Scientist: The target is an RHS repeat domain-containing protein from Pseudomonas fluorescens.

Target sequence: AVDYQVQRAKGYEPYEWVTEQNVVSYAYDDAGRLVSATNAVGESEVYRYDEQHVILERGLAGGASFFWEWERSGKAARCVRHWASFSQMDTRYAWGEDGRVVVH

Starting minibinder: SALDELKRVKAAIAKRLDNSDNPEAKPTKEIVDNIFSEFMSEVEKGKLSKRQLRSWARAVIEKFRFLISLFQ

In silico complex, binder last:
């Protein structure tokens, strides 16, 4: 419920990212999930998922990536760590009982 | 440019966090400021290609959007 809604916040969904980038070519895996999108100038993003269809990695053109780590409880998943392959963009999230999140 | 867009996004997010009643807004702004400063330090080293700069700046923008998405 709350965890799912946070997971769906803007910036998590590959559809939102590719819609903003004028994508002209798409590739999908056997499960029907978007794994690659290429824009009009030939720059590609790639996406990797776990078996529960949550995003684990978003690879950007130029070699940078974002990574996610998830905590799962039943059907819900919520992000506990989000970092990049460059710079020190490593943040951790502590979730309270009321659904509030503390960013560190 | 991607760097110009990043600067604009950072400024808009900082303003939104300054106006927020959420008790986590101030700590989050400090994180945003630190991430921006660290990224600009990497840019100033002059080792990023034009393609890398564009890609990395976009990634920082998305990081900032993610952080702000945690607020109502």
């Amino acid at each position: 419920a709350v965890d799912y809604q946070v997971q769906r916040a803007k910036g998590y969904e590959p559809y939102e990212w590719v819609t903003e980038q004028n994508v002209v070519s798409y590739a999908y895996d056997d499960a029907g999930r978007l794994v690659s999108a290429t824009n009009a100038v030939g720059e590609s993003e790639v996406y990797r998922y776990d078996e529960q269809h949550v995003i684990l990695e978003r690879g950007l053109a130029g070699g940078a990536s974002f990574f996610w780590e998830w905590e799962r409880s039943g059907k819900a998943a919520r992000c506990v760590r989000h970092w990049a392959s460059f710079s020190q963009m490593d943040t951790r999230y502590a979730w309270g009982e009321d659904g509030r999140v503390v960013v560190h | 440019s991607a760097l110009d867009e990043l600067k604009r996004v950072k400024a808009a997010i900082a303003k939104r966090l300054d106006n927020s009643d959420n008790p986590e807004a101030k700590p989050t702004k400090e994180i945003v400021d630190n991430i921006f400063s660290e990224f600009m330090s990497e840019v100033e080293k002059g080792k990023l290609s034009k393609r890398q700069l564009r890609s990395w700046a976009r990634a920082v923008i998305e990081k900032f959007r993610f952080l702000i998405s945690l607020f109502q």

Every structure and binding effect we discuss is predicted by computation, not measured.

The first round changes the binder's glutamate 38 to aspartate, phenylalanine 39 to tyrosine and lysine 63 to tyrosine. What happens?

Colleague: Computed binding goes down sharply. Lys63, in helix 3, had packed against the target's Phe66 and Met89 and hydrogen-bonded to His82 and Thr91. In helix 2, Glu38 touched the target's Gln88, while Phe39 had no regular partner. The variant cannot be placed reliably, so the cause is unclear.

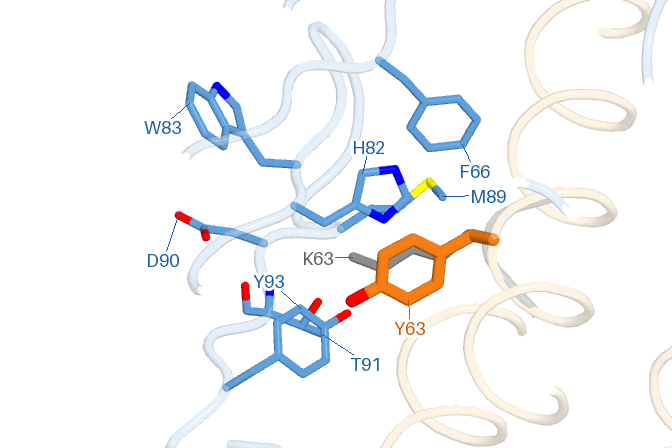
Lysine 63 to tyrosine, overlaid on the earlier pose near Phe66, His82 and Thr91, with the old side chain gray, the new orange and target residues blue. Each close-up shows one of several predicted models, with close polar atoms joined by dashes; the description keeps to bonds found in a majority of the models.

Scientist: What about glutamate 38 to aspartate with leucine 67 to glutamine?

Colleague: That scores below the starting design, with an uncertain pose. Leu67, in helix 3, rested on the target's Tyr93. A polar amide may suit that aromatic surface less well, though the shorter Asp38 could also contribute.

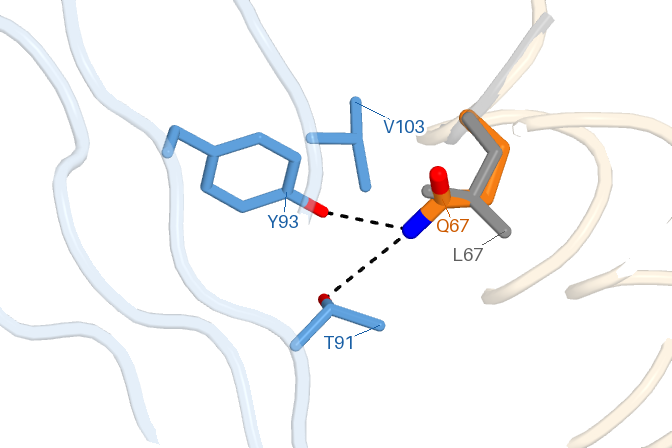
Leucine 67 to glutamine, near the target's Thr91, Tyr93 and Val103.

Scientist: Next, arginine 51 to glutamine and alanine 59 to isoleucine, both in helix 3?

Colleague: Computed binding goes down. Arg51 only grazed the target, whereas Ala59 sat against its Phe66 and Phe86. Isoleucine might crowd those rings, but there is no dependable pose to check.

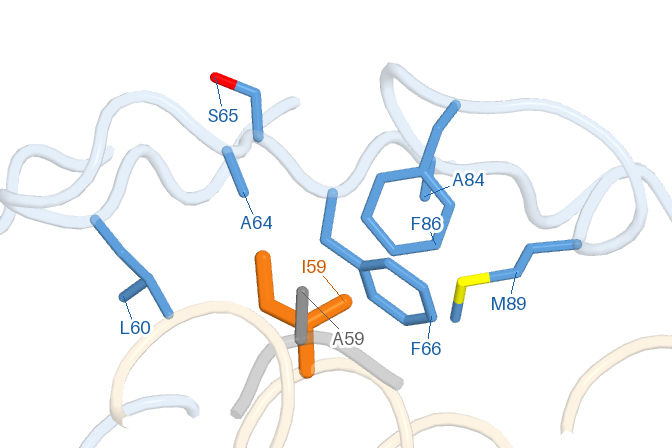
Alanine 59 to isoleucine, near the target's Phe66 and Phe86.

Scientist: And phenylalanine 39 to tyrosine, leucine 67 to glutamine and leucine 70 to methionine?

Colleague: It scores below the start, and its placement is unresolved. Both leucines packed on the target's Tyr93, with Leu70 also reaching Val101. Gln67 recurs in a setback, which hints that this patch prefers hydrocarbon there.

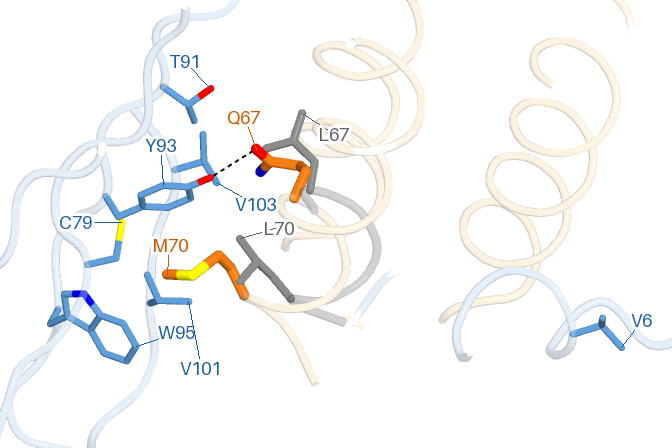
Leucine 70 to methionine and leucine 67 to glutamine, near the target's Tyr93, Trp95 and Val101.

Scientist: How do arginine 54 to serine and glutamate 62 to arginine fare?

Colleague: Down goes computed binding again. In helix 3, Arg54 formed a salt bridge with the target's Glu43, which serine cannot do. Glu62 lay near the target's Glu20, so reversing its charge should ease repulsion, but no trustworthy pose emerges to show that.

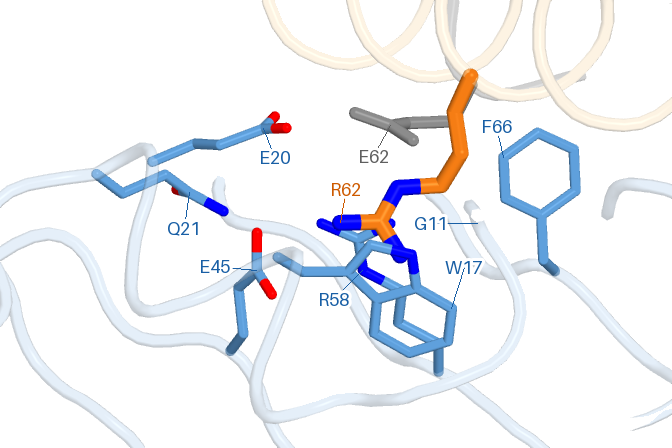
Glutamate 62 to arginine, overlaid on the earlier pose near the target's Trp17 and Glu20.

Scientist: Now valine 60 to isoleucine, lysine 63 to tyrosine and leucine 70 to methionine?

Colleague: This scores above the start and becomes the best design so far. Ile60, in helix 3, keeps valine's contact with the target's Met89. Tyr63 still packs on the target's Phe66, His82 and Met89, and hydrogen-bonds to the backbone of His82, Asp90 and Thr91. Flexible Met70 keeps the target's Tyr93 and trades Val101 for Trp95. Fuller nonpolar packing may help, though no single substitution can be credited.

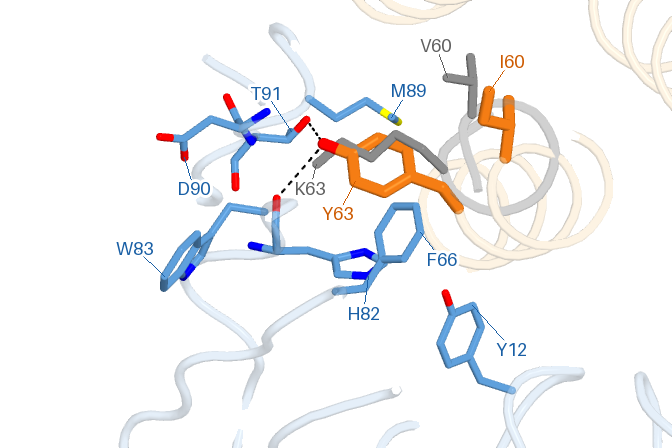
Lysine 63 to tyrosine and valine 60 to isoleucine, near the target's Phe66, His82, Met89 and Thr91.

Scientist: On that design, what do arginine 51 to lysine and leucine 67 to lysine do?

Colleague: Computed binding drops steeply, leaving no credible pose. Arg51 had leaned on the target's Glu43, and lysine preserves its charge. I suspect Lys67 more, since it brings charge to where leucine packed on the target's Tyr93.

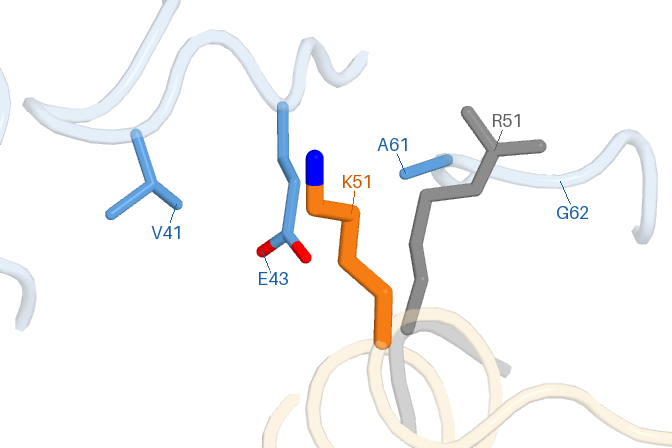
Arginine 51 to lysine, near the target's Val41 and Glu43.

Scientist: Take arginine 65 to methionine, phenylalanine 66 to leucine and serine 69 to aspartate, all in helix 3.

Colleague: They score far below the best design so far, and the docking is uncertain. The binder's Phe66 nestled among the target's Tyr12, Trp68, Cys79, His82 and Tyr93, a pocket leucine may underfill. Methionine also cannot keep Arg65's salt bridge to the target's Glu20. Ser69 hardly made contact.

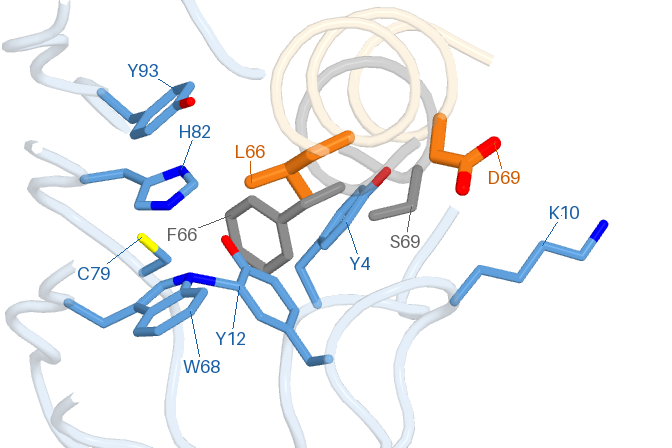
Phenylalanine 66 to leucine and serine 69 to aspartate, near the target's Lys10, Tyr12, Trp68 and His82.

Scientist: What of glutamate 38 to aspartate, isoleucine 60 to aspartate and arginine 65 to isoleucine?

Colleague: Computed binding falls a long way, without a reliable pose. Glu38 had hydrogen-bonded to the target's Gln88 backbone, and Arg65 paired with its Glu20. Asp60 replaces nonpolar packing on the target's Met89 with a charge, which is probably costly to bury.

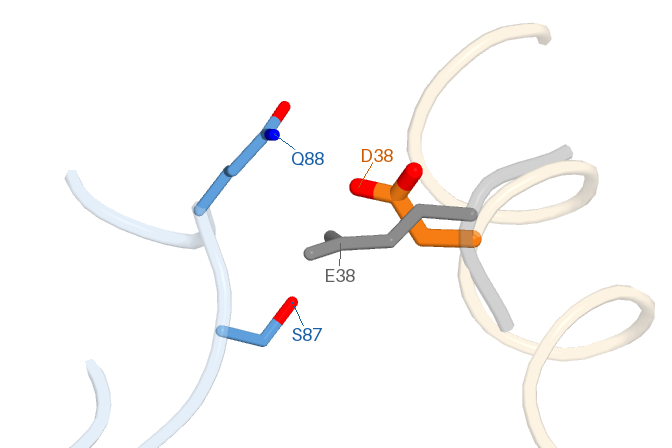
Glutamate 38 to aspartate, overlaid on the earlier pose near the target's Ser87 and Gln88.

Scientist: And arginine 54 to valine, arginine 65 to lysine and phenylalanine 66 to leucine?

Colleague: These also score far below the best design so far, with no settled placement. Valine cannot pair with the target's Glu43, although lysine could still pair with its Glu20. Leu66 appears in another large loss, suggesting that the pocket wants a ring.

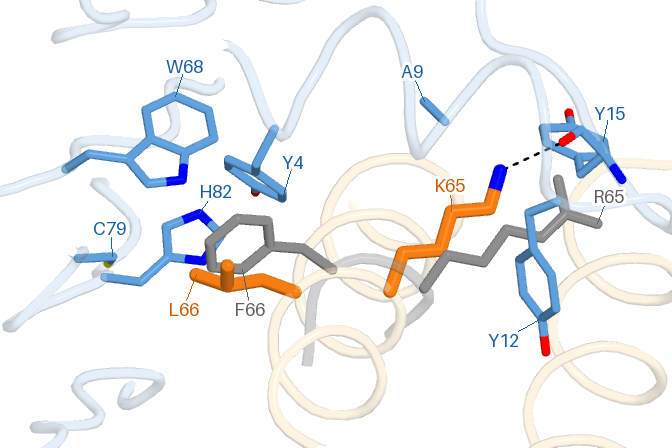
Phenylalanine 66 to leucine and arginine 65 to lysine, near the target's Tyr12, Trp68 and His82.

Scientist: How about proline 27 to valine with phenylalanine 71 to leucine?

Colleague: Computed binding goes up, and both are carried forward. Pro27 had no lasting contact, and Val27 just brushes the target's Val103. Leu71, in helix 3, also only brushes it, where phenylalanine packed on both Val101 and Val103. The binder's Ser55 regains a hydrogen bond to the target's Ala61 backbone. These contacts explain little, though removing proline may steady helix 2.

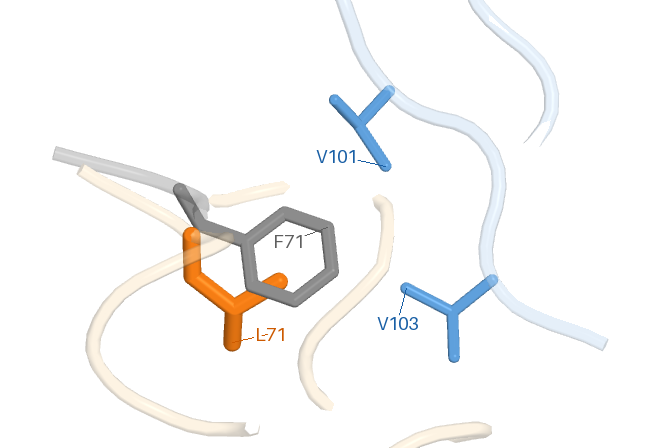
Phenylalanine 71 to leucine, near the target's Val101 and Val103.

Scientist: Then glutamate 38 to asparagine, serine 55 to glutamine and glutamine 72 to arginine?

Colleague: Computed binding holds about level, so they are not kept. Asn38 still packs on the target's Gln88 and adds a hydrogen bond. Gln55, in helix 3, shifts serine's bond from the target's Ala61 backbone to Gly62. Terminal Arg72 merely skims the target's Lys10. These look like roughly equivalent polar contacts.

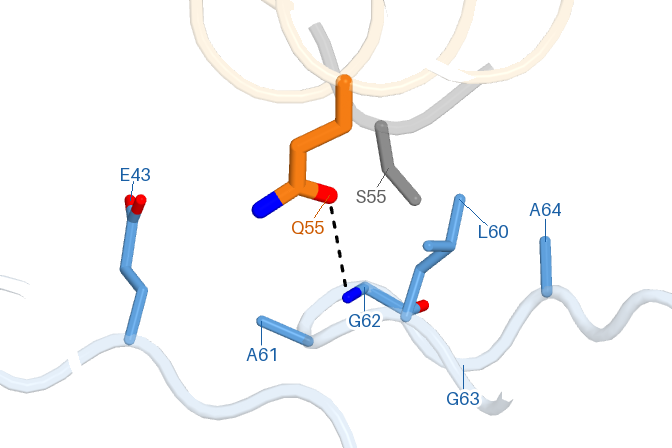
Serine 55 to glutamine, near the target's Ala61 and Gly62.

Scientist: What comes of arginine 54 to leucine and phenylalanine 66 to tryptophan?

Colleague: They score about even with the best design so far, which stays. The pose shifts, Leu54 packs on the target's Trp17, and Arg51 takes over the salt bridge to its Glu43. Trp66 keeps the target's Trp68, Cys79 and His82, losing Tyr12 and Tyr93 but reaching Trp70 and residues 6 to 8. A larger ring seems tolerated.

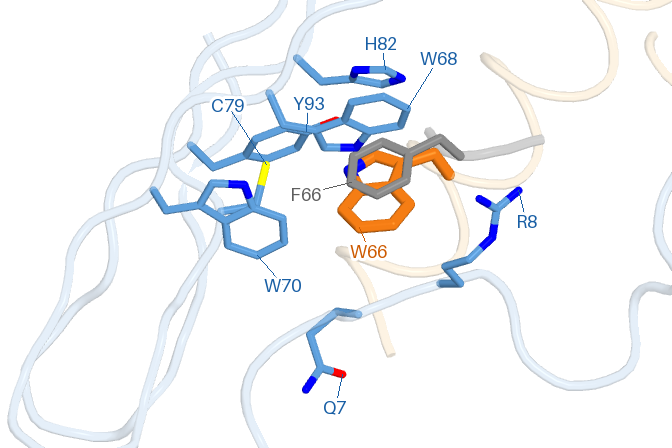
Phenylalanine 66 to tryptophan, near the target's Trp68, Trp70, Cys79 and His82.

Scientist: And glutamate 24 to arginine with serine 69 to glycine?

Colleague: Computed binding goes down heavily. Glu24, in helix 2, packed on the target's Val102 and Val103 and bonded to the Val103 backbone. Arg24 bonds to Val101 instead and approaches the target's Arg100, where like charges may repel. Gly69 adds almost no contact and could loosen helix 3.

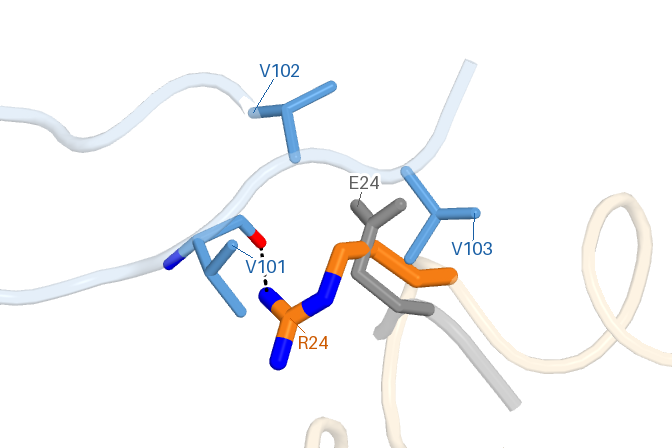
Glutamate 24 to arginine, near the target's Val101, Val102 and Val103.

Scientist: What about isoleucine 31 to lysine, glutamate 38 to aspartate and serine 55 to valine?

Colleague: The trio scores above the best design so far and replaces it. In helix 2, Ile31 made only glancing contact. The longer Lys31 packs on the target's Thr91, Val103 and His104, and its amine can reach the backbone of Asp90 and His104 for hydrogen bonds. Val55 trades a hydrogen bond for packing on the target's Leu60. Asp38 scarcely meets the target's Gln88, and evidently need not cause a loss.

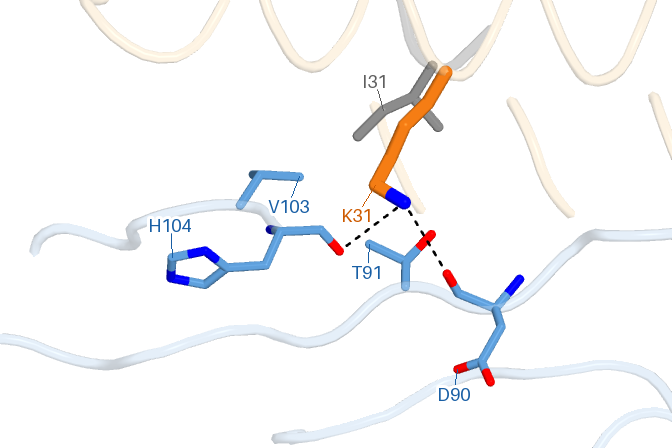
Isoleucine 31 to lysine, near the target's Asp90, Thr91, Val103 and His104.

Scientist: And lysine 31 to arginine with tyrosine 63 to alanine?

Colleague: Computed binding rises, and both are kept. Arg31 retains the bond to the target's His104 backbone, loses the one to Asp90, and packs on Met89 and Thr91. Ala63 gives up all of tyrosine's hydrogen bonds and touches only the target's Phe66. The pose shifts and the salt bridges of Arg54 and Arg65 go, while the binder's Asn34 gains the target's Met89 and Ile35 gains Phe66 and Phe86. A small side chain may let helix 2 settle closer, but neither substitution is tested alone.

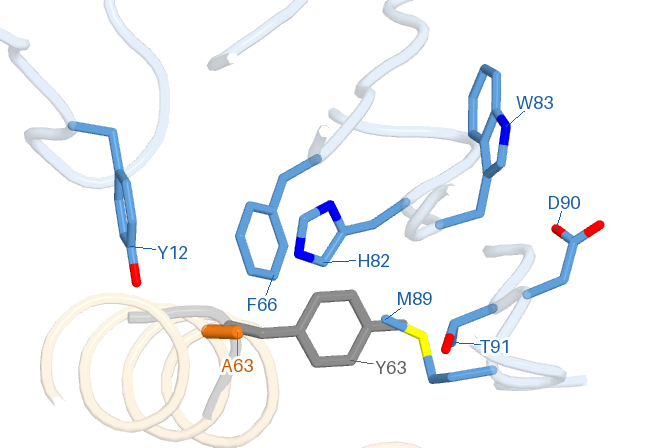
Tyrosine 63 to alanine, near the target's Phe66, His82, Met89 and Thr91.

Scientist: Which design is best overall?

Colleague: That last one, which scores far above the start and has a confidently predicted interface.

Final sequence: SALDELKRVKAAIAKRLDNSDNPEAKVTKERVDNIFSDFMSEVEKGKLSKRQLRVWARAIIEAFRFLISMLQ

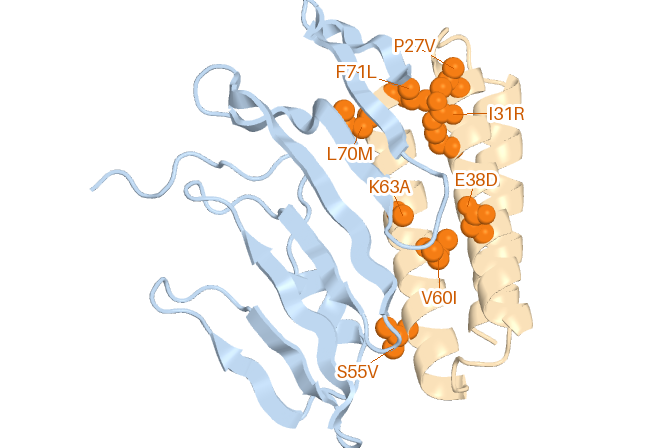
The final complex, with the target pale blue, the binder pale orange and side chains that differ from the start as orange spheres.

Scientist: So what does this target want from a binder?

Colleague: The predictions favor nonpolar packing along helix 3: Trp56 on the target's Leu60 and Ala64, small Ala59 and hydrophobic Ile60 on its Phe66, an aromatic residue at 66 by its Trp68 and His82, leucine at 67, and Met70 on its Tyr93 and Trp95. Position 63 can be small, at least alongside Arg31.

In helix 2, they favor Ile35 on the target's Phe86 and Met89, with Glu24 and a long basic residue at 31 bonding to the target's backbone at Val103 and His104. The salt bridges from 54 and 65 appear dispensable in the final pose.

Since every substitution came with others, the cautions are inferences: avoid polar or charged side chains at 60 and 67, leucine at 66, added bulk at 59, and arginine at 24 together with glycine at 69.